Fitting a nanobody to an alanine-rich surface of a Xanthomonas transposase

This site on a Xanthomonas transposase posed an awkward chemical problem. Much of it was helical surface covered with alanine and threonine, which leave little for a binder to grip. The larger features, including a tryptophan and several arginines, came mostly from the N-terminal stretch. A binder therefore had to fit closely against short side chains while also accommodating bulky and charged ones. Nothing here was measured: the structures were computed, and every effect on binding came from a prediction model's assessment of the interface.

Target sequence: MRDLRAQWDCTRRLGDEEWTQIAASLPGRLGSRARNATETRRFVESVLWVAATGARWTCVPAAAFGPWHGVYVRFARWAQRDAWRHVVGALQDPALRTALAALVAAYLDERCRREVLQRLEDAAPALQDPSDPLPRHGVA

Starting nanobody: QVQLVETGGGLVQPGGSLRLSCTASGFTVSSYNMTWYRQAPGKQRELVAVILSYGDTANYTDSVRGRFTISRDNTKNMVYLQMNSLKPEDTAVYYCNVLGSNSWGQGTQVTVSS

In silico complex, binder last:
């Protein structure tokens, strides 16, 4: 009800020069694709918005950043490939570096916890778990 | 209406202490990453401290680490900056904000002078 993040200016948080530095920091195909596709910048800015605000992923303003589920899936894929460390290293704002690093760490910790629980369920009769967690912002 | 009001600034001698307060209305501080920034005359606004909504994670710019402590009181919906061992270089207007917001209040003046 009172998630006021939707009232904030959701336009780009990165200047062109800072984005260029971030895109240059990405390795291999991620870097090549980022430099040639405006949508990758929008995606990175959407993740930075989540990191900065502490919002749940479901609060991502779709008008600004597209459907939240797509943003989360791509974020998770980049986290599994350890790609976010390059973005963290290139960011100039120390508060944003801290927030993004924490967001990624929380995702990886939750993924590790889920994997442990799955192994315990596999060692016992399988239980259908329809409540597999929807993506959560790691800082709340 | 979302509002953040900074108080607690003042004149203090080098080595002294102050506690700044940030009163939030219109939202719950525990749900947001909260910051203190400062701006000295003729300089750009710079980060001082951040406290994340996730757990108790806080971070500080190098020049204040070990001297300043950011905290929040969720029952009063407030954020604090405890400033110890103050130096003339800490003289600035201090601002509280939500991380990522470009909306700034009036701030509170801190002056460290003998």
């Amino acid at each position: 009800m009172r998630d006021l993040r939707a009232q904030w200016d959701c336009t780009r948080r990165l200047g062109d020069e800072e984005w260029t530095q971030i895109a240059a920091s990405l390795p291999g195909r991620l870097g090549s694709r980022a430099r040639n596709a405006t949508e990758t910048r929008r995606f990175v800015e959407s993740v930075l918005w989540v990191a900065a605000t502490g919002a749940r992923w479901t609060c991502v303003p779709a008008a600004a950043f597209g459907p939240w589920h797509g943003v989360y899936v791509r974020f998770a894929r980049w986290a599994q490939r350890d790609a976010w460390r390059h973005v963290v290293g290139a960011l100039q704002d120390p508060a944003l570096r801290t927030a993004l690093a924490a967001l990624v760490a929380a995702y990886l910790d939750e993924r590790c916890r889920r994997e442990v629980l799955q192994r315990l369920e596999d060692a016992a009769p399988a239980l259908q778990d329809p409540s597999d967690p929807l993506p959560r912002h790691g800082v709340a | 209406q979302v509002q953040l009001v900074e108080t607690g600034g003042g004149l203090v001698q080098p080595g002294g202490s102050l506690r700044l307060s940030c009163t939030a209305s219109g939202f719950t501080v525990s749900s947001y990453n909260m910051t203190w920034y400062r701006q000295a005359p003729g300089k750009q606004r710079e980060l001082v401290a951040v406290i994340l909504s996730y757990g108790d994670t806080a971070n500080y710019t190098d020049s204040v680490r070990g001297r300043f402590t950011i905290s929040r009181d969720n029952t009063k919906n407030m954020v604090y900056l405890q400033m110890n061992s103050l130096k003339p270089e800490d003289t600035a207007v201090y601002y509280c904000n939500v991380l990522g917001s470009n909306s700034w209040g009036q701030g509170t003046q801190v002056t460290v002078s003998s």

Residues are numbered sequentially along each chain, not by an antibody scheme. Each mutant was built on the working design, the best one up to that point, and compared with it. All substitutions were in the nanobody.

1. Y32G in CDR1 and L99F in CDR3 together gave a large predicted loss. The binder's Y32 had hydrogen-bonded to the backbone of target L4 and lain against target R5, while its L99 had rested on target A52 and A95. The mutant could not be placed reliably. Glycine removed both the ring and the hydroxyl, and phenylalanine may have been too broad for the space by the alanines, but either change could have been responsible.

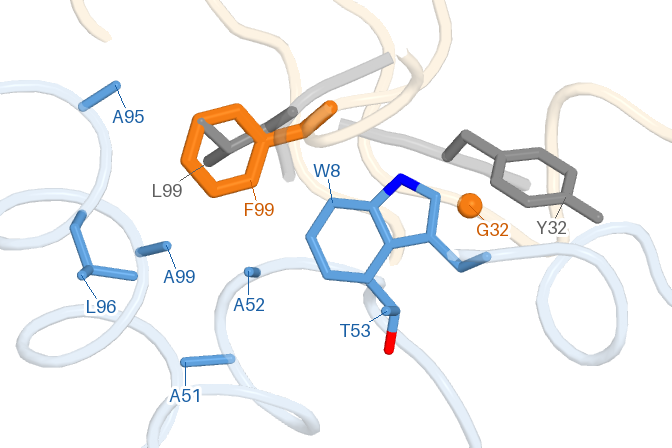
L99F and Y32G near target W8, A52 and A95, with old side chains in gray, new ones in orange and target residues in blue. Dashes in these pictures mark polar contacts in a single prediction; some don't hold up in repeat predictions, and the text doesn't count them.

2. With F27L in CDR1 and V98M and G100S in CDR3, predicted affinity decreased. The binder's F27 had contacted target L4, its V98 had met target W8, and its G100 had just grazed target A52. No dependable binding mode emerged, so there were no new contacts to inspect. A smaller group at 27 and larger ones at 98 and 100 had arrived together, and their effects could not be separated.

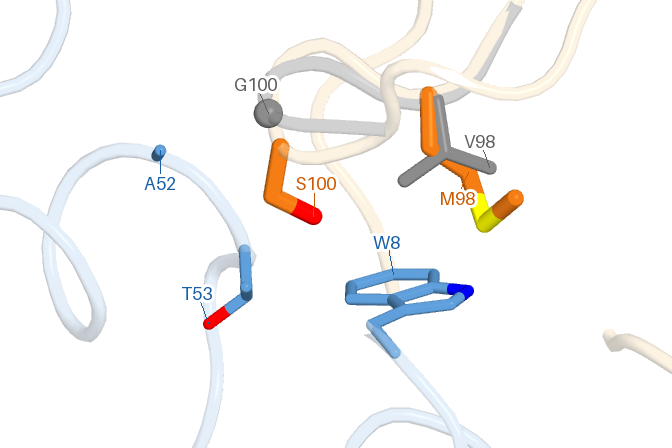
G100S and V98M, overlaid on the earlier design's pose, with target W8, A52 and T53.

3. The CDR2 pair L52F and Y54S ranked worse. The binder's L52 had sat against target T98 and A99, and its Y54 had reached A106 farther along that helix. The mutant's position on the target was uncertain. A rigid ring may have fitted the helix less well than leucine, or serine may have been too short to replace the tyrosine's contact.

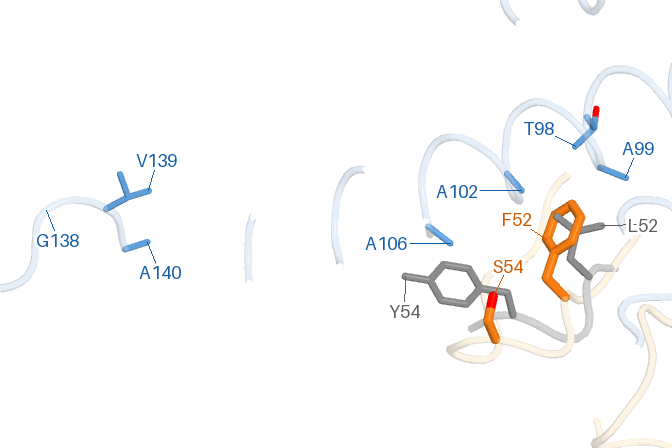
L52F and Y54S beside target T98, A99, A102 and A106.

4. Combining F27Y in CDR1 with L99P in CDR3 made the modelled interface deteriorate. The old side chains had touched target L4 and the target's A52 and A95, respectively, and the new ones could not be located with confidence. Proline looked the more disruptive change, since it removes a backbone NH, constrains the loop and lacks leucine's reach, though this pair alone could not establish that.

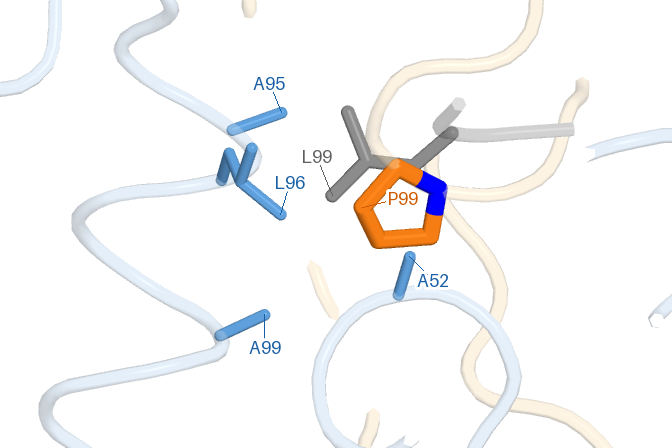
L99P with target A52, A95, L96 and A99.

5. The mutant carrying N33W in CDR1 and G100E in CDR3 was expected to be a much weaker binder. The binder's N33 had hydrogen-bonded to the backbone of target A51 and A52, and its G100 had lain at the edge of that same A52. The model found no convincing arrangement for the complex. Replacing a compact amide with an indole, or bringing a charge close to a nonpolar patch, could each have been costly.

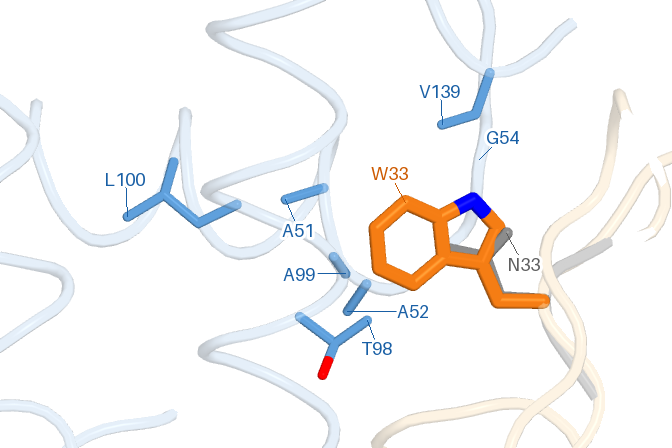
N33W, superimposed on the earlier design's pose, near target A51, A52 and G54.

6. S31A in CDR1 left predicted affinity essentially unchanged. The binder's residue 31 hydrogen-bonded to target R5 through its main chain, and alanine did this just as serine had. The hydroxyl was apparently dispensable in this setting. The starting nanobody remained the working design.

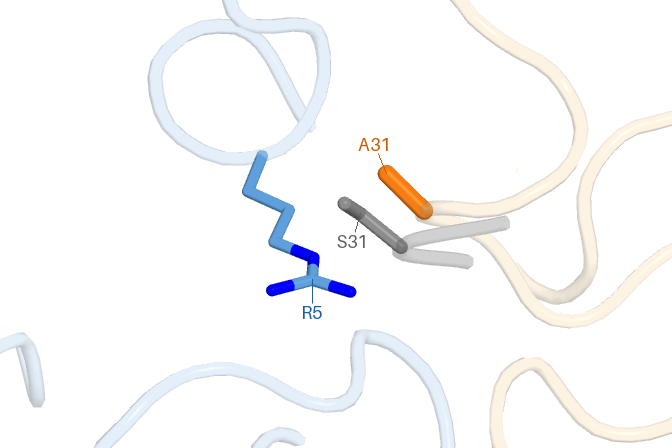
S31A next to target R5.

7. G55M in CDR2 with L99Y in CDR3 produced a predicted loss. The binder's G55 had made no consistent contact, whereas its L99 had covered target A52 and A95. The mutant had no well-defined placement. An aromatic ring at 99 had again accompanied a loss, which suggested limited room there, although methionine at 55 might also have disturbed its loop.

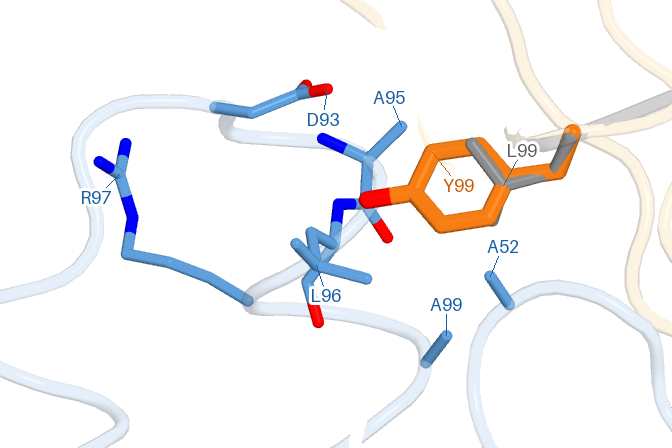
L99Y, overlaid on the earlier design's pose, among target A52, D93, A95 and L96.

8. With Y54H in CDR2 and V98M in CDR3, the modelled interface improved. The binder's residue 54 gave up its contact with target A106 and only brushed target G54, while methionine lay against target W8 as valine had. Hydrogen bonds from the binder's S31 to target R5 and from its Y32 to the target L4 backbone disappeared. A flexible thioether can fit well against an indole, but the contacts did not explain the gain or show which substitution supplied it. Both entered the working design.

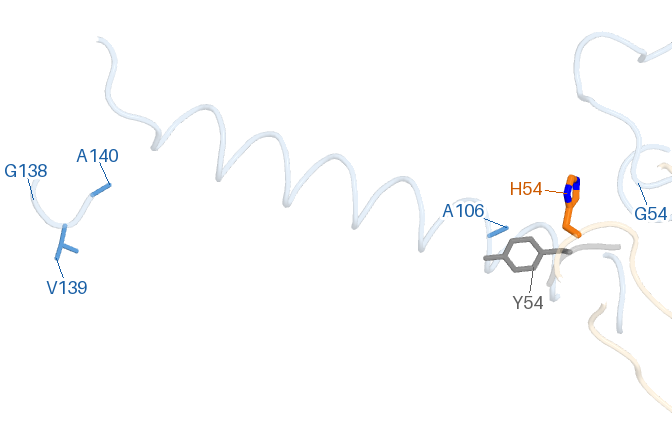
Y54H with target G54 and A106.

9. L99M in CDR3 ranked about the same as the working design. Methionine kept leucine's contacts with target A52 and A95 and extended to target L96 and A99, and the backbone hydrogen bond from the binder's S31 to target R5 returned. The position evidently tolerated another flexible, nonpolar side chain, but touching more residues brought no predicted benefit. Leucine was retained.

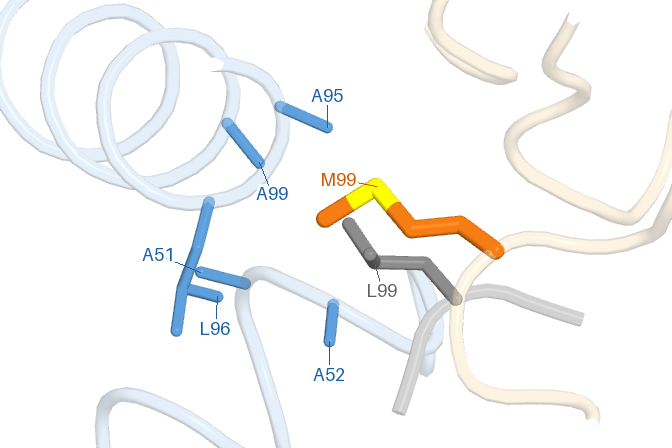
L99M among target A52, A95, L96 and A99.

10. N33F in CDR1 caused a steep decrease in predicted affinity. Phenylalanine could not reproduce the asparagine's hydrogen bonds to the backbone of target A51 and A52, and the nanobody no longer settled into a reliable position. This time the loss belonged to one substitution. Along with the N33W mutant, it suggested that this spot needed a small polar group able to reach the target's main chain.

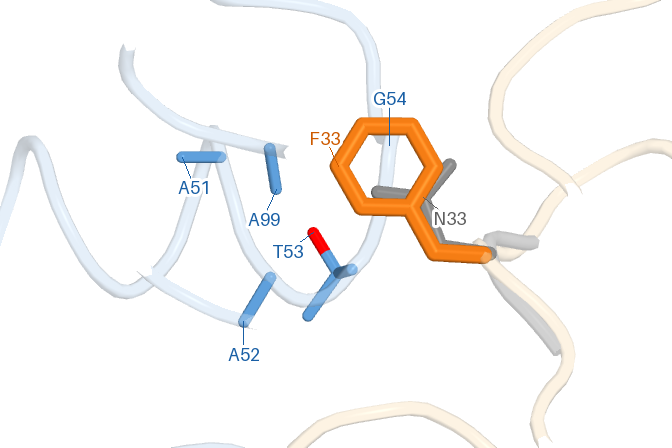
N33F, superimposed on the earlier design's pose, beside target A51, A52 and T53.

11. T28N in CDR1 and S101F in CDR3 yielded a predicted gain. The binder's T28 had lacked a persistent contact, and asparagine made only a glancing one with target M1. At 101, phenylalanine took over serine's contact with target W8, and the binder's S31 regained its backbone hydrogen bond to target R5. The larger nonpolar surface offered to the tryptophan was a plausible cause, though neither substitution was tested alone. Both were carried forward.

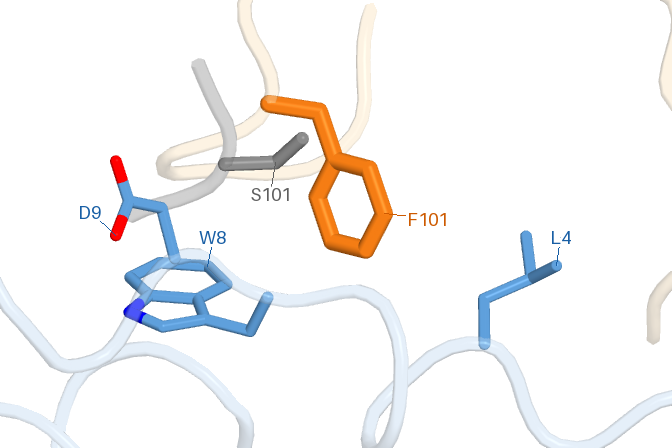
S101F near target L4, W8 and D9.

12. F27Y in CDR1, now on its own, increased predicted affinity. Phenylalanine had contacted target L4; tyrosine kept that contact, lay against target R2 as well and hydrogen-bonded to it. The added hydroxyl seemed to supply a polar link without sacrificing the ring's nonpolar fit. This also cast more suspicion on the proline in mutant 4, although the background had since changed. Y27 joined the working design.

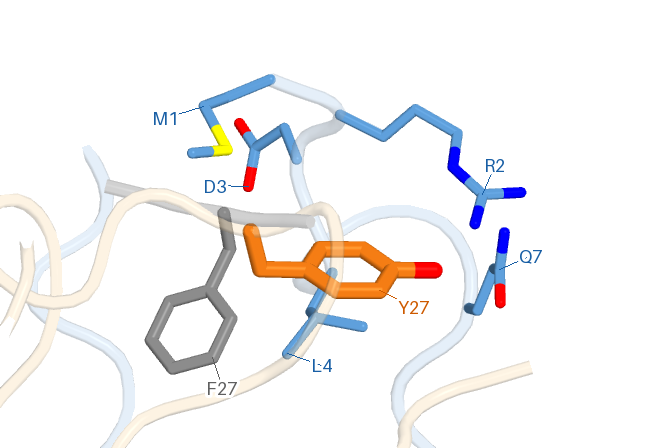
F27Y alongside target M1, R2 and L4.

13. Y27G in CDR1 ranked worse. The tyrosine's hydrogen bond to target R2 and its contacts with R2 and L4 all vanished, and glycine made no lasting contact in their place. The simplest reading was that the target's N-terminus needed a substantial side chain to lean on, though glycine may also have loosened the loop. Tyrosine stayed.

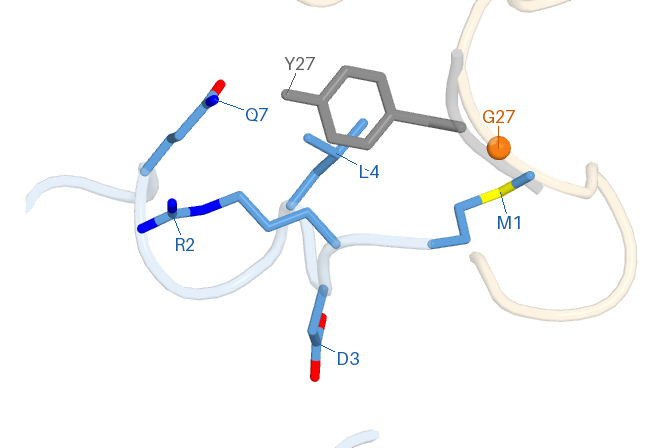
Y27G with target M1, R2 and L4.

14. Pairing S31L in CDR1 with L99Y in CDR3 made the modelled interface deteriorate sharply. The binder's S31 had made its main-chain hydrogen bond to target R5, and its L99 had contacted target A52 and A95. The mutant's orientation could not be determined with confidence. Tyrosine at 99 had now fared poorly with two different partners, consistent with a poor fit for rings, but the bulkier residue at 31 could have contributed.

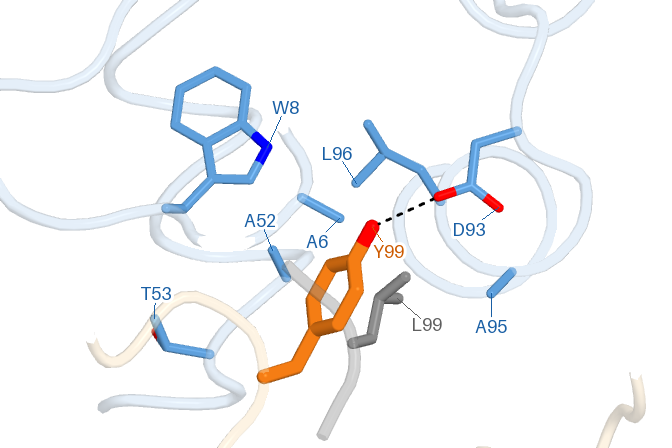
L99Y in the vicinity of target A52, T53, A95 and L96.

15. S31A in CDR1, with G100V and N102E in CDR3, gave a large predicted loss. The binder's residue 31 lost its hydrogen bond to target R5 and instead skimmed target T53, G54 and A55. Its G100 had made a backbone hydrogen bond to target W8; valine contacted target T11, A52 and T53 and paired its backbone with that of target R12. Glutamate lay against R12 as asparagine had, without a salt bridge. The binder's S53 also gained a hydrogen bond to the target G54 backbone, while its V2 left target L4. These changes suggested a less favorable seating of the loops, but did not identify the cause.

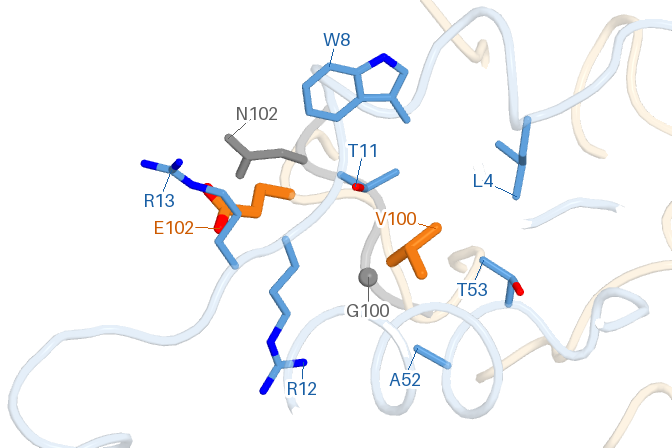
G100V and N102E with target W8, T11, R12, A52 and T53.

16. The mutant with G55P in CDR2, again alongside G100V and N102E, was expected to be a stronger binder, and all three were kept. The nanobody shifted on the target. Proline reached target A106, where glycine had made no regular contact. Valine replaced G100's backbone hydrogen bond with contacts to target L4, W8, A52 and T53, and E102 turned a simple contact with target R12 into a salt bridge. The binder's L52 moved from target T98 toward A102 and L103, and its L47 picked up T98, while its V2 and V50 lost target L4 and A95, respectively. Since the same CDR3 pair had appeared in mutant 15, its value seemed to depend on context. Proline may have steadied CDR2 in a suitable shape, but the retention of S31 also distinguished the two mutants.

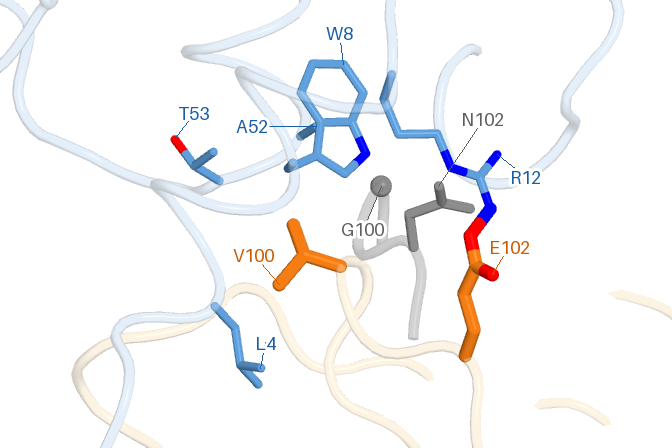
G100V and N102E with target L4, W8, R12, A52 and T53.

Mutant 16 was the best design overall. It ranked far better than the starting nanobody, had a confidently predicted interface, and carried F27Y, T28N, Y54H, G55P, V98M, G100V, S101F and N102E.

Final nanobody: QVQLVETGGGLVQPGGSLRLSCTASGYNVSSYNMTWYRQAPGKQRELVAVILSHPDTANYTDSVRGRFTISRDNTKNMVYLQMNSLKPEDTAVYYCNMLVFESWGQGTQVTVSS

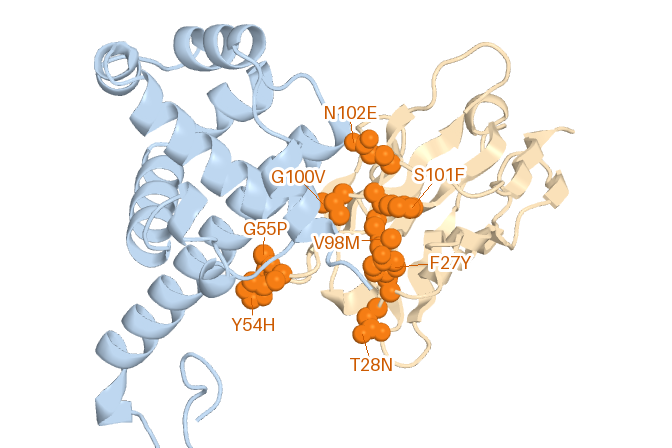
The final complex, with the target in pale blue, the nanobody in pale orange and the side chains that differ from the start as orange spheres.

The predictions favored aromatic and nonpolar cover for the target's N-terminal stretch. In the final model, the binder's Y27, Y32, M98, V100 and F101 gathered around target L4, with V100 also meeting target W8 and E102 pairing with target R12. Tyrosine at 27 had the clearest individual support, although its hydrogen bond to target R2 was absent from the final pose. The other new residues were supported only in combination.

On the alanine-rich surface, the predictions favored a compact amide at binder position 33 to hydrogen-bond with the backbone of target A51 and A52, and leucine or methionine at 99 against target A52 and A95. The target helix from P94 to A106 was covered by the binder's L47, V50, L52, P55 and T57, with N59 hydrogen-bonding to the target T98 backbone, a set of mostly small or aliphatic side chains. The clearest changes to avoid were an aromatic residue at 33 and glycine at 27. Rings or proline at 99 and glycine at 32 were also disfavored, though seen only alongside other substitutions.